# Mutations in a nanobody designed against a Rhodobacterales NUDIX hydrolase

The target is a NUDIX hydrolase from Rhodobacterales.

Target sequence: MINQLPLHFGQTVKSAVRTQFAALCYRIKENKVQILMVTTRRSGRWIIPKGWPVNGMEPQNSAAREAWEEAGVIGRPEMRPLGLFSYSKFLSKKKSLSCVAVVYAVKVNSLAETFPEQGQRERKWVSSKKAASMVVEPDLAQILLDYNPLLVD

Starting nanobody, numbered sequentially along the chain: QVQLQESGGGLVQPGGSLRLSCAASGFTVYYDIVGWFRQAPGKEREFVAASNAARGITNYADSVKGRFTISTDNAKNTVYLQMNSLNSGDTAVYYCAAFIYVPRGGGSYQLEIYWGQGTQVTVSS

Computed backbone of the complex, before any changes:
Amino acid sequence: MINQLPLHFGQTVKSAVRTQFAALCYRIKENKVQILMVTTRRSGRWIIPKGWPVNGMEPQNSAAREAWEEAGVIGRPEMRPLGLFSYSKFLSKKKSLSCVAVVYAVKVNSLAETFPEQGQRERKWVSSKKAASMVVEPDLAQILLDYNPLLVD
Amino acid sequence: QVQLQESGGGLVQPGGSLRLSCAASGFTVYYDIVGWFRQAPGKEREFVAASNAARGITNYADSVKGRFTISTDNAKNTVYLQMNSLNSGDTAVYYCAAFIYVPRGGGSYQLEIYWGQGTQVTVSS
């Protein structure tokens, strides 16, 4: 099931873009940033956790919930998003949706061994540079390269 | 109330340039994700570029990378899209979009997308 964003306050447009929330899960180890990457269930492609908005839940918490469900992440999401990336979600051979994912940073406290999707995906800690090389979406790769929680700006 | 007003669209020859502007009110462009999407007739609205000025992060669709540049003028609360080396595939209505937290009630917030009215860009020989 795909949830749509509600109508905008202010100006109405001719169509809406379908939006997911994604979690850039990170830790700092030996003064270096590491990013948690996961595989998609069907194709095994490397990406970050993401999913549709959870009705009644704030956006950053929805992203953190996906990180928990997909990768067992126990962590603290930032309220303000980092950026967004685009992708096509295929419904069938002839039909796809243009989607964006809004990215929230999640500082990881720990990884659980028992979680909803354990065994369905791989998860792996990598450097920011390695994370960027693992994804096919150029705009996601740029977010992974540009985000540095060790810098104040 | 949140408002976005695009300007700068028009007719341009292949290889030409245009600069789009998105004047914003009701929020500060510095703190929120603001970007550009486009929609050609009969096609889905697609991502073009986005900026998070507070974090110094910009993102571009692969089809425009290297040709388009998004920027902000915080004093004018305005986001720009500089479009260079235009080709016929760039013909579309361009929409400014802002991703804004709005109250849901009960002290929580939801993320909403606010859209401008759009500005037409036509690339023709």

All structures here are predicted, and every outcome is computed from their interfaces rather than measured.

1. G107H ranks about level with the starting design, which remains the reference. This CDR3 glycine only grazes the target's E58, and histidine does no more. The binder's W115 picks up a contact with target L7, to no evident benefit. Position 107 seems to have room for a side chain but little to offer one.

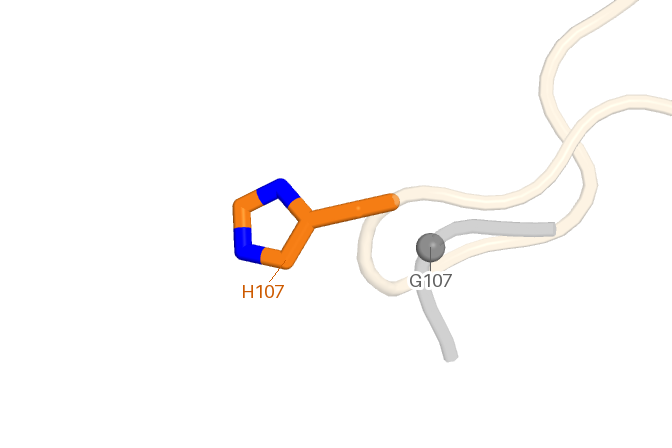
G107H, with no target residue near enough to be drawn; in the close-ups the old side chain is gray, the new one orange and target residues blue. Here and below, any dashes link polar atoms that lie close in one sampled model; a bond that most other predictions lack is treated as absent in the text.

2. I57L leaves predicted binding essentially unchanged and is not kept. In CDR2, isoleucine lies against the target's L82, and leucine holds that contact while also reaching target D146. Elsewhere the binder's E44 loses touch with target L97. Either of these similarly sized aliphatic side chains appears to serve.

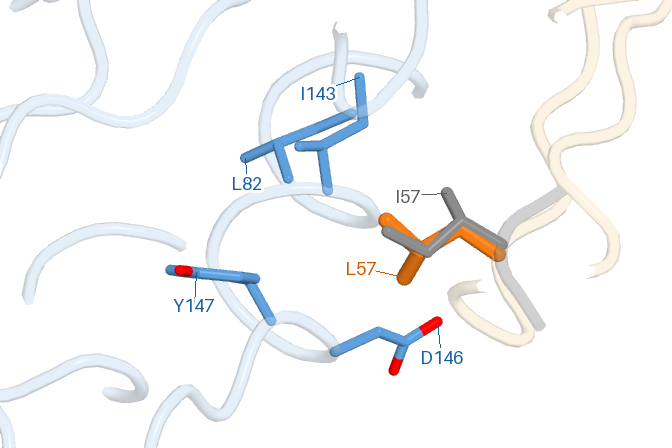
I57L among target residues L82, I143, D146 and Y147.

3. I33P/N52Y/Y101R is predicted to diminish binding severely, and no reliable complex emerges. In the reference, I33 of CDR1 covers the target's P81, G83 and L84, while N52 of CDR2 hydrogen-bonds to the target backbone at P81 and L82. Y101 of CDR3 rests on target P59 and hydrogen-bonds to Y104 and the M79 backbone. Proline constrains the main chain, tyrosine is much bulkier than asparagine, and arginine adds a charge, so any of them could be responsible.

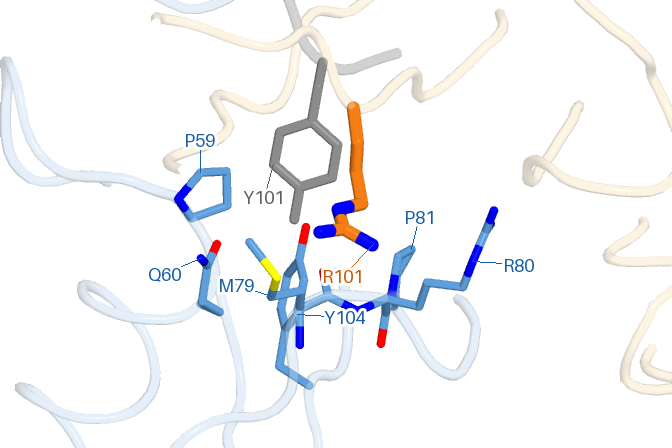
Y101R with target residues P59, Q60, M79, R80, P81 and Y104.

4. Y31W/N59Y/Y109N also comes out far behind in the prediction, without a dependable pose. In the reference, Y31 of CDR1 merely brushes the target's R80, and Y109 of CDR3 bonds to target E58 through its own backbone. N59 of CDR2 hydrogen-bonds to the backbone of target D139 and touches I143, an arrangement a tyrosine ring might struggle to reproduce. The variant cannot apportion the loss among its mutations.

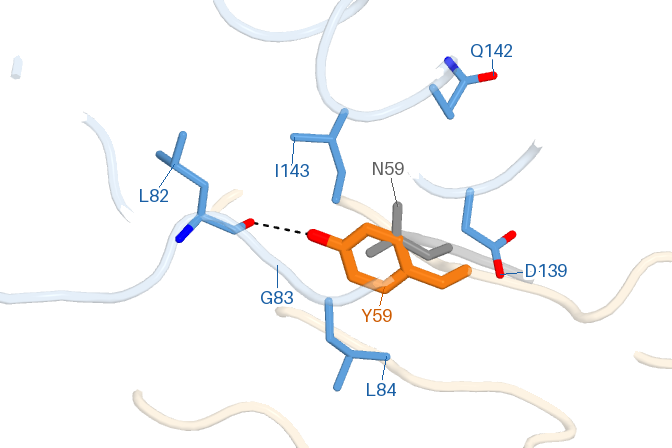
N59Y beside target residues L82, G83, L84, D139, Q142 and I143.

5. I33Q on its own ranks far worse, and the nanobody can no longer be placed with confidence. Isoleucine sits on the nonpolar surface formed by the target's P81, G83 and L84. Glutamine is longer and ends in an amide that needs hydrogen-bond partners, so the likely problem is a polar group pushed into a close hydrophobic contact.

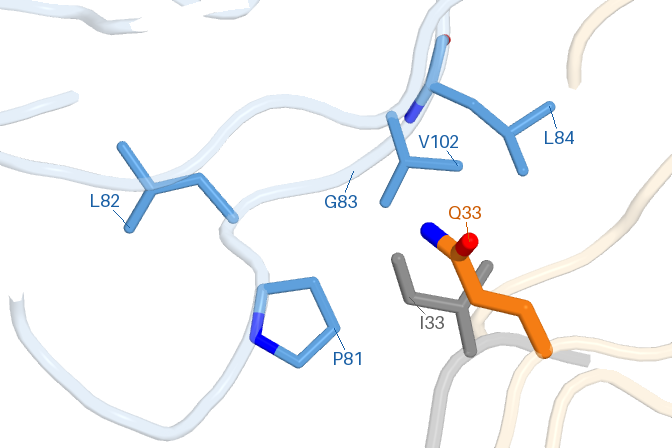
I33Q against target residues P81, L82, G83, L84 and V102.

6. I33Q/N59I/Y109R is greatly inferior by the score, again with no trustworthy pose. Isoleucine at 59 lacks the amide with which asparagine can bond to the target's D139 backbone. Arginine at 109 might in principle pair with target E58, but there is no sign of a rescue. Since I33Q alone does comparable damage, we learn little about the other two mutations.

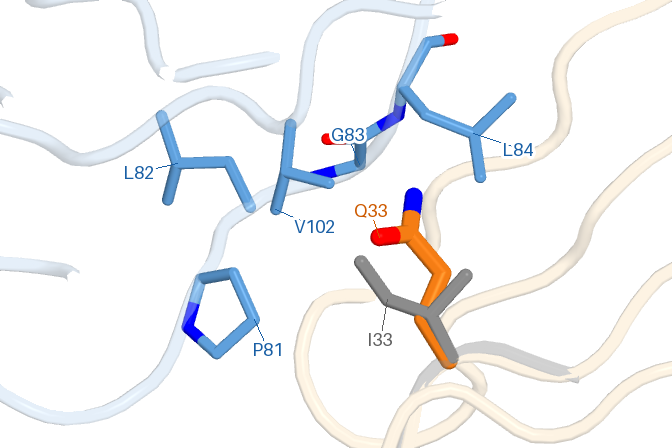
I33Q near target residues P81, L82, G83, L84 and V102, with the variant overlaid on the earlier design's pose.

7. Y114M is predicted to boost binding, and this variant becomes the reference. The tyrosine, at the end of CDR3, leans on H8 near the target's N-terminus, whereas methionine has no persistent partner on the target. The contacts do not explain the gain, though they suggest that the interaction with H8 is dispensable.

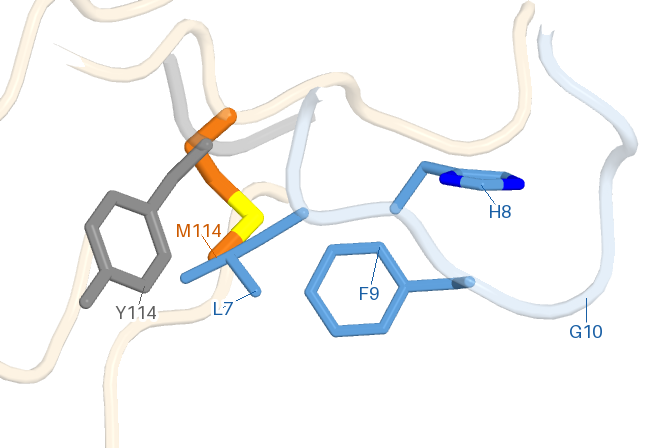
Y114M and target residues L7, H8, F9 and G10.

8. D32Y ranks worse than the new reference and is dropped. This CDR1 aspartate forms a salt bridge with the target's R80 in the starting model, although it only skims R80 in the current one. Tyrosine makes no lasting contact, and a new hydrogen bond from the binder's R55 to the R80 backbone does not compensate. A negative charge near that arginine is probably useful even when the pairing is loose.

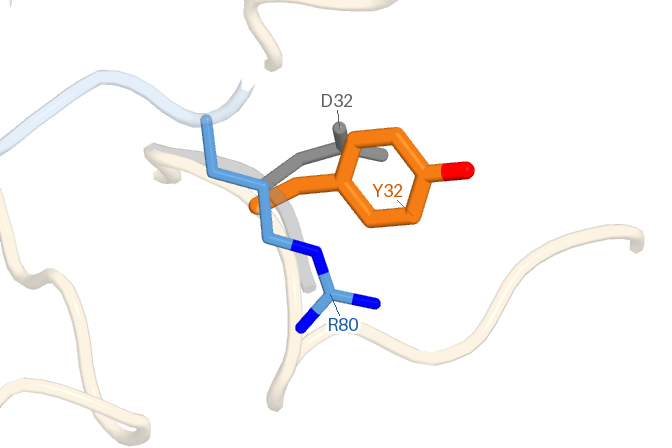
D32Y next to the target's R80.

9. With L111V the design falls far behind in the prediction and loses any well-defined pose. The CDR3 leucine reaches into a hydrophobic cluster made of the target's F21, P59 and V102. Valine is also nonpolar, but it is shorter and branches closer to the backbone, so it presumably cannot fill the same space. Shape and reach seem to matter here as well as hydrophobicity.

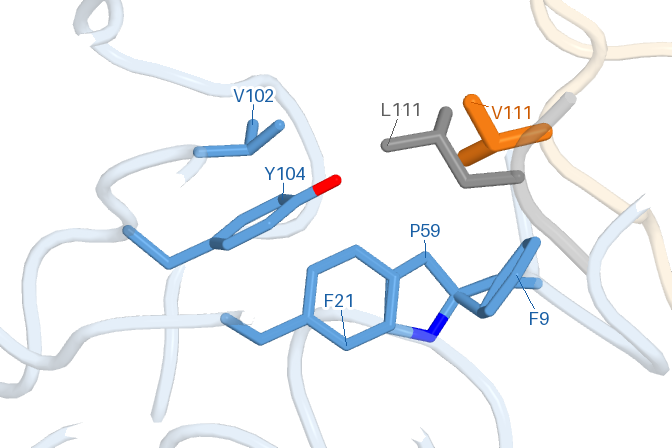
L111V with target residues F9, F21, P59, V102 and Y104.

10. Y101F/L111V/E112S is predicted to diminish binding sharply, and its placement is uncertain. Phenylalanine removes the hydroxyl that lets Y101 hydrogen-bond to the target, while the binder's E112 has no regular target contact to lose. L111V is enough by itself to produce such a result, so neither accompanying CDR3 mutation can be judged.

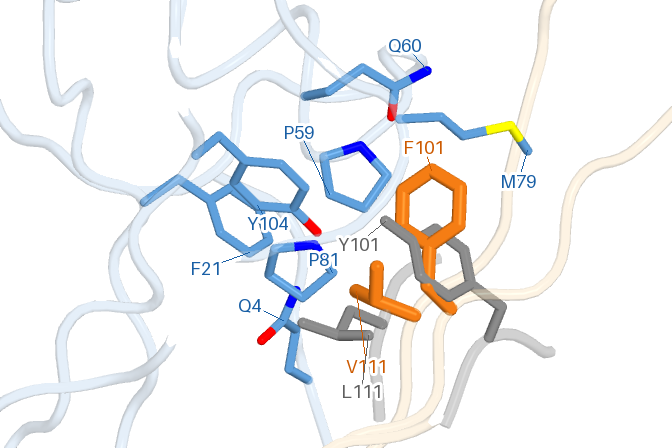
Y101F and L111V, with the variant superposed on the earlier design's pose, among target residues Q4, F21, P59, Q60, M79, P81 and Y104.

11. I113F ranks much worse, with no convincing complex. The CDR3 isoleucine makes only glancing contact with the target's V17 and T19, so lost contacts hardly account for so large an effect. The ring may crowd the interface or disturb the conformation of the loop, but without a reliable structure that remains a guess.

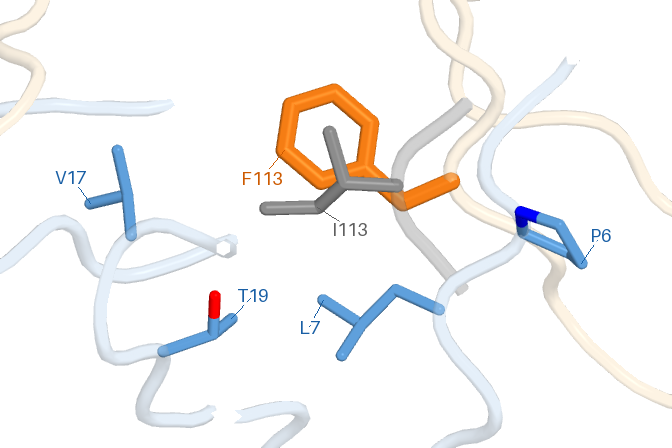
I113F near target residues P6, L7, V17 and T19.

12. Y101Q is superior by the score and joins Y114M in the reference. Tyrosine lies on the target's P59 and hydrogen-bonds to Y104 and the M79 backbone. In this model glutamine retains only the bond to M79, so the improvement does not come from added contacts. A slimmer, flexible side chain that can still hydrogen-bond may simply fit this partly polar site more comfortably.

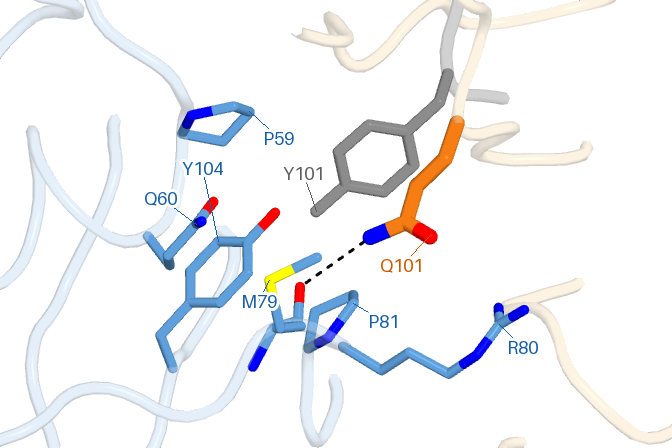
Y101Q surrounded by target residues P59, Q60, M79, R80, P81 and Y104.

13. Y31W, now tested alone, comes out far behind in the prediction. In the current reference, the backbone of Y31 hydrogen-bonds to the target's R80. With tryptophan that bond gives way to a faint contact, and the nanobody shifts on the target. The larger indole apparently cannot be accommodated in the original pose, which may also have contributed to the result of variant 4.

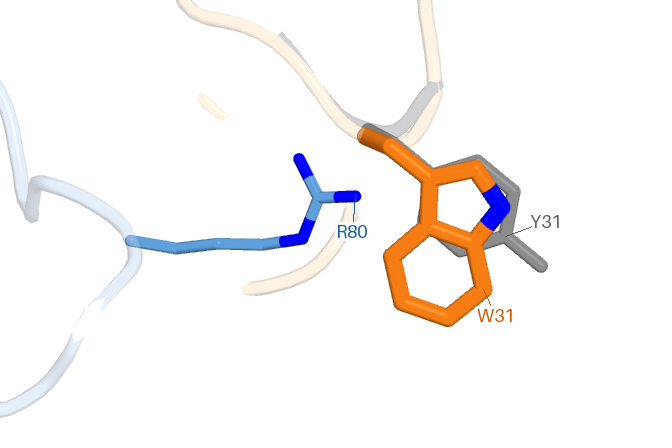
Y31W alongside the target's R80.

14. Y31E makes no appreciable difference to predicted binding, so the reference stays as it is. Glutamate preserves the backbone hydrogen bond to the target's R80 and adds a salt bridge to it. Such a pair can be worth little at an exposed edge, where water competes for both charges. The aromatic ring at 31 is evidently not required.

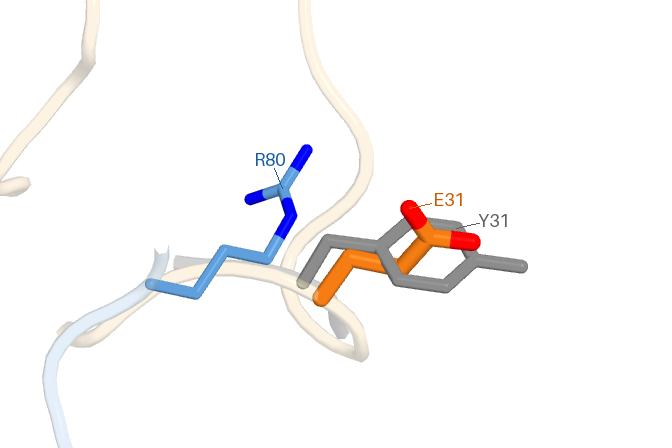
Y31E alongside the target's R80.

15. R55K ties, more or less, with the reference and is not adopted. The CDR2 arginine forms a salt bridge with the target's E78 and lies against L82. Lysine keeps the L82 contact but loses the bridge, which suggests that this particular ion pair contributes little, at least while the position stays long and positively charged.

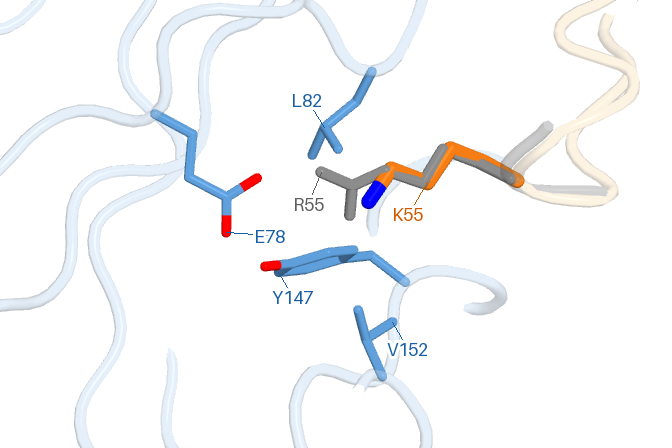
R55K with target residues E78, L82, Y147 and V152.

16. Y31E/I33V/M114Y comes out ahead in the prediction and becomes the reference, restoring the original tyrosine at 114. Valine covers the target's P81, G83 and L84 just as isoleucine does. E31 now only brushes target R80, without the backbone bond Y31 makes, and residue 114 has no stable target contact before or after. The new contacts lie elsewhere: binder I57 meets target I143 and Y147, and binder Q101 meets target P59. A smaller residue at 33 might let the nanobody settle more closely, but I33V is never tested alone, so the gain belongs to the combination.

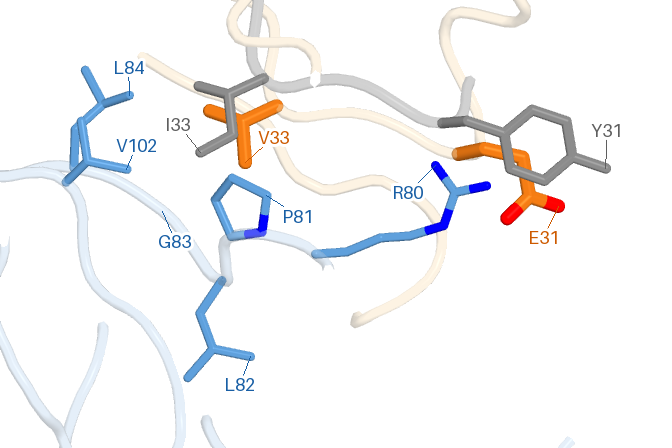
I33V and Y31E with target residues R80, P81, L82, G83, L84 and V102.

17. Q101I is markedly inferior by the score and is discarded. In this reference, glutamine lies against the target's P59 and Y104 and hydrogen-bonds to Q60 and Y104. Isoleucine cannot make those bonds and instead contacts target M79, R80 and P81. The binder's L111 also loses target F21, and its E44 loses target L97. Since tyrosine and glutamine both hydrogen-bond from this position, the site probably needs a polar tip, and a branched hydrocarbon may also unsettle the neighboring packing.

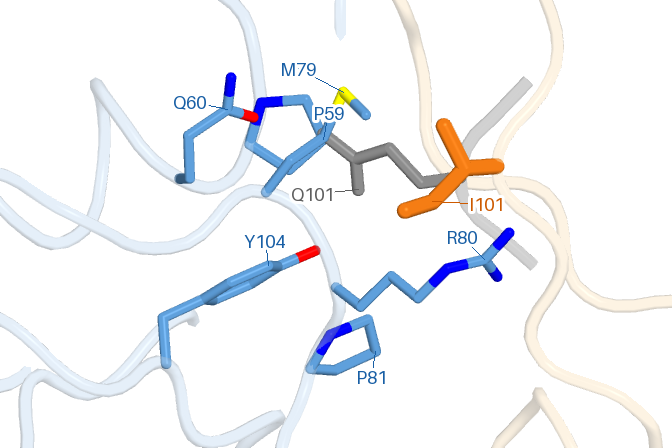
Q101I amid target residues P59, Q60, M79, R80, P81 and Y104.

18. V33T/R55M/L111T is predicted to diminish binding drastically and yields no credible pose. Threonine at 33 brings a hydroxyl to the target's P81, G83 and L84, and methionine at 55 removes the charge facing target E78. Threonine at 111 is both short and polar for the cluster of target F21, P59 and V102. The earlier results with I33Q and L111V make the threonines the likelier causes, though neither is isolated.

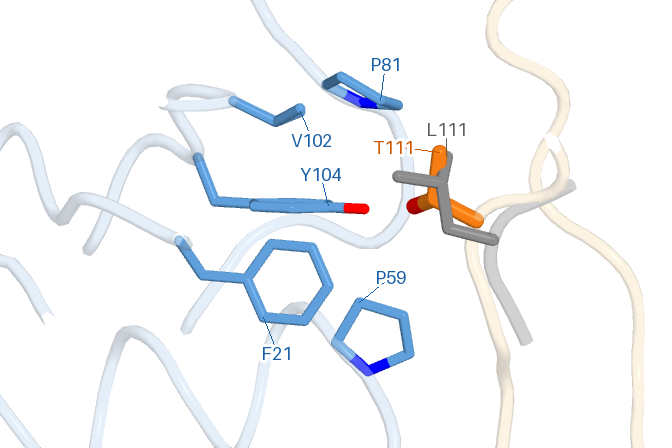
L111T near target residues F21, P59, P81, V102 and Y104, with the variant placed on the earlier design's pose.

The best design overall is variant 16, which differs from the start by Y31E/I33V/Y101Q. It ranks far better than the starting nanobody, and its interface is predicted with confidence.

Final sequence: QVQLQESGGGLVQPGGSLRLSCAASGFTVYEDVVGWFRQAPGKEREFVAASNAARGITNYADSVKGRFTISTDNAKNTVYLQMNSLNSGDTAVYYCAAFIQVPRGGGSYQLEIYWGQGTQVTVSS

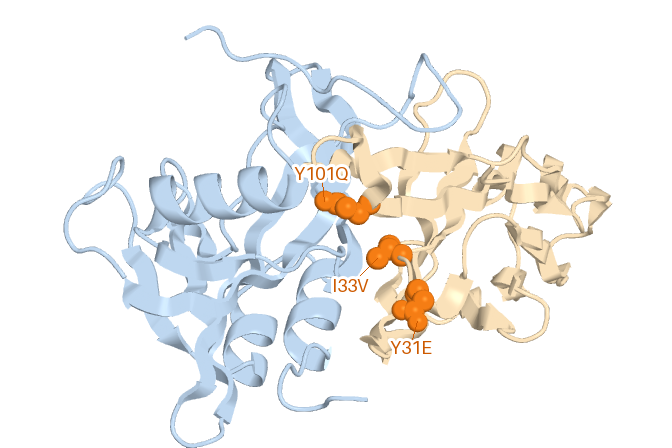
The whole final complex, with the target pale blue, the binder pale orange and side chains that differ from the start as orange spheres.

The predictions favor a binder that covers the target's hydrophobic strand surface with closely fitted nonpolar side chains. Position 33 suits valine or isoleucine over target P81, G83 and L84, and position 111 suits leucine against target F21, P59 and V102. The binder's F37, F47, A50 and F99 all converge on target L84 in the final model, although they are never mutated. At 57, isoleucine and leucine do equally well.

Around this core, the predictions favor a hydrogen-bonding residue at 101, with glutamine the best of those tried, facing target Q60 and Y104. They also prefer aspartate to tyrosine at 32, beside target R80. The binder's N52 and N59 bond to the target backbone and are sensible to retain, though they are only changed in combinations. There is more latitude at the edges, where glutamate at 31, lysine at 55, histidine at 107 and methionine at 114 are all tolerated.

The changes to avoid, by these predictions, are a polar side chain at 33, a shorter one at 111, isoleucine at 101, and bulkier aromatic replacements at 31, 32 or 113, even where the existing residue seems hardly to touch the target.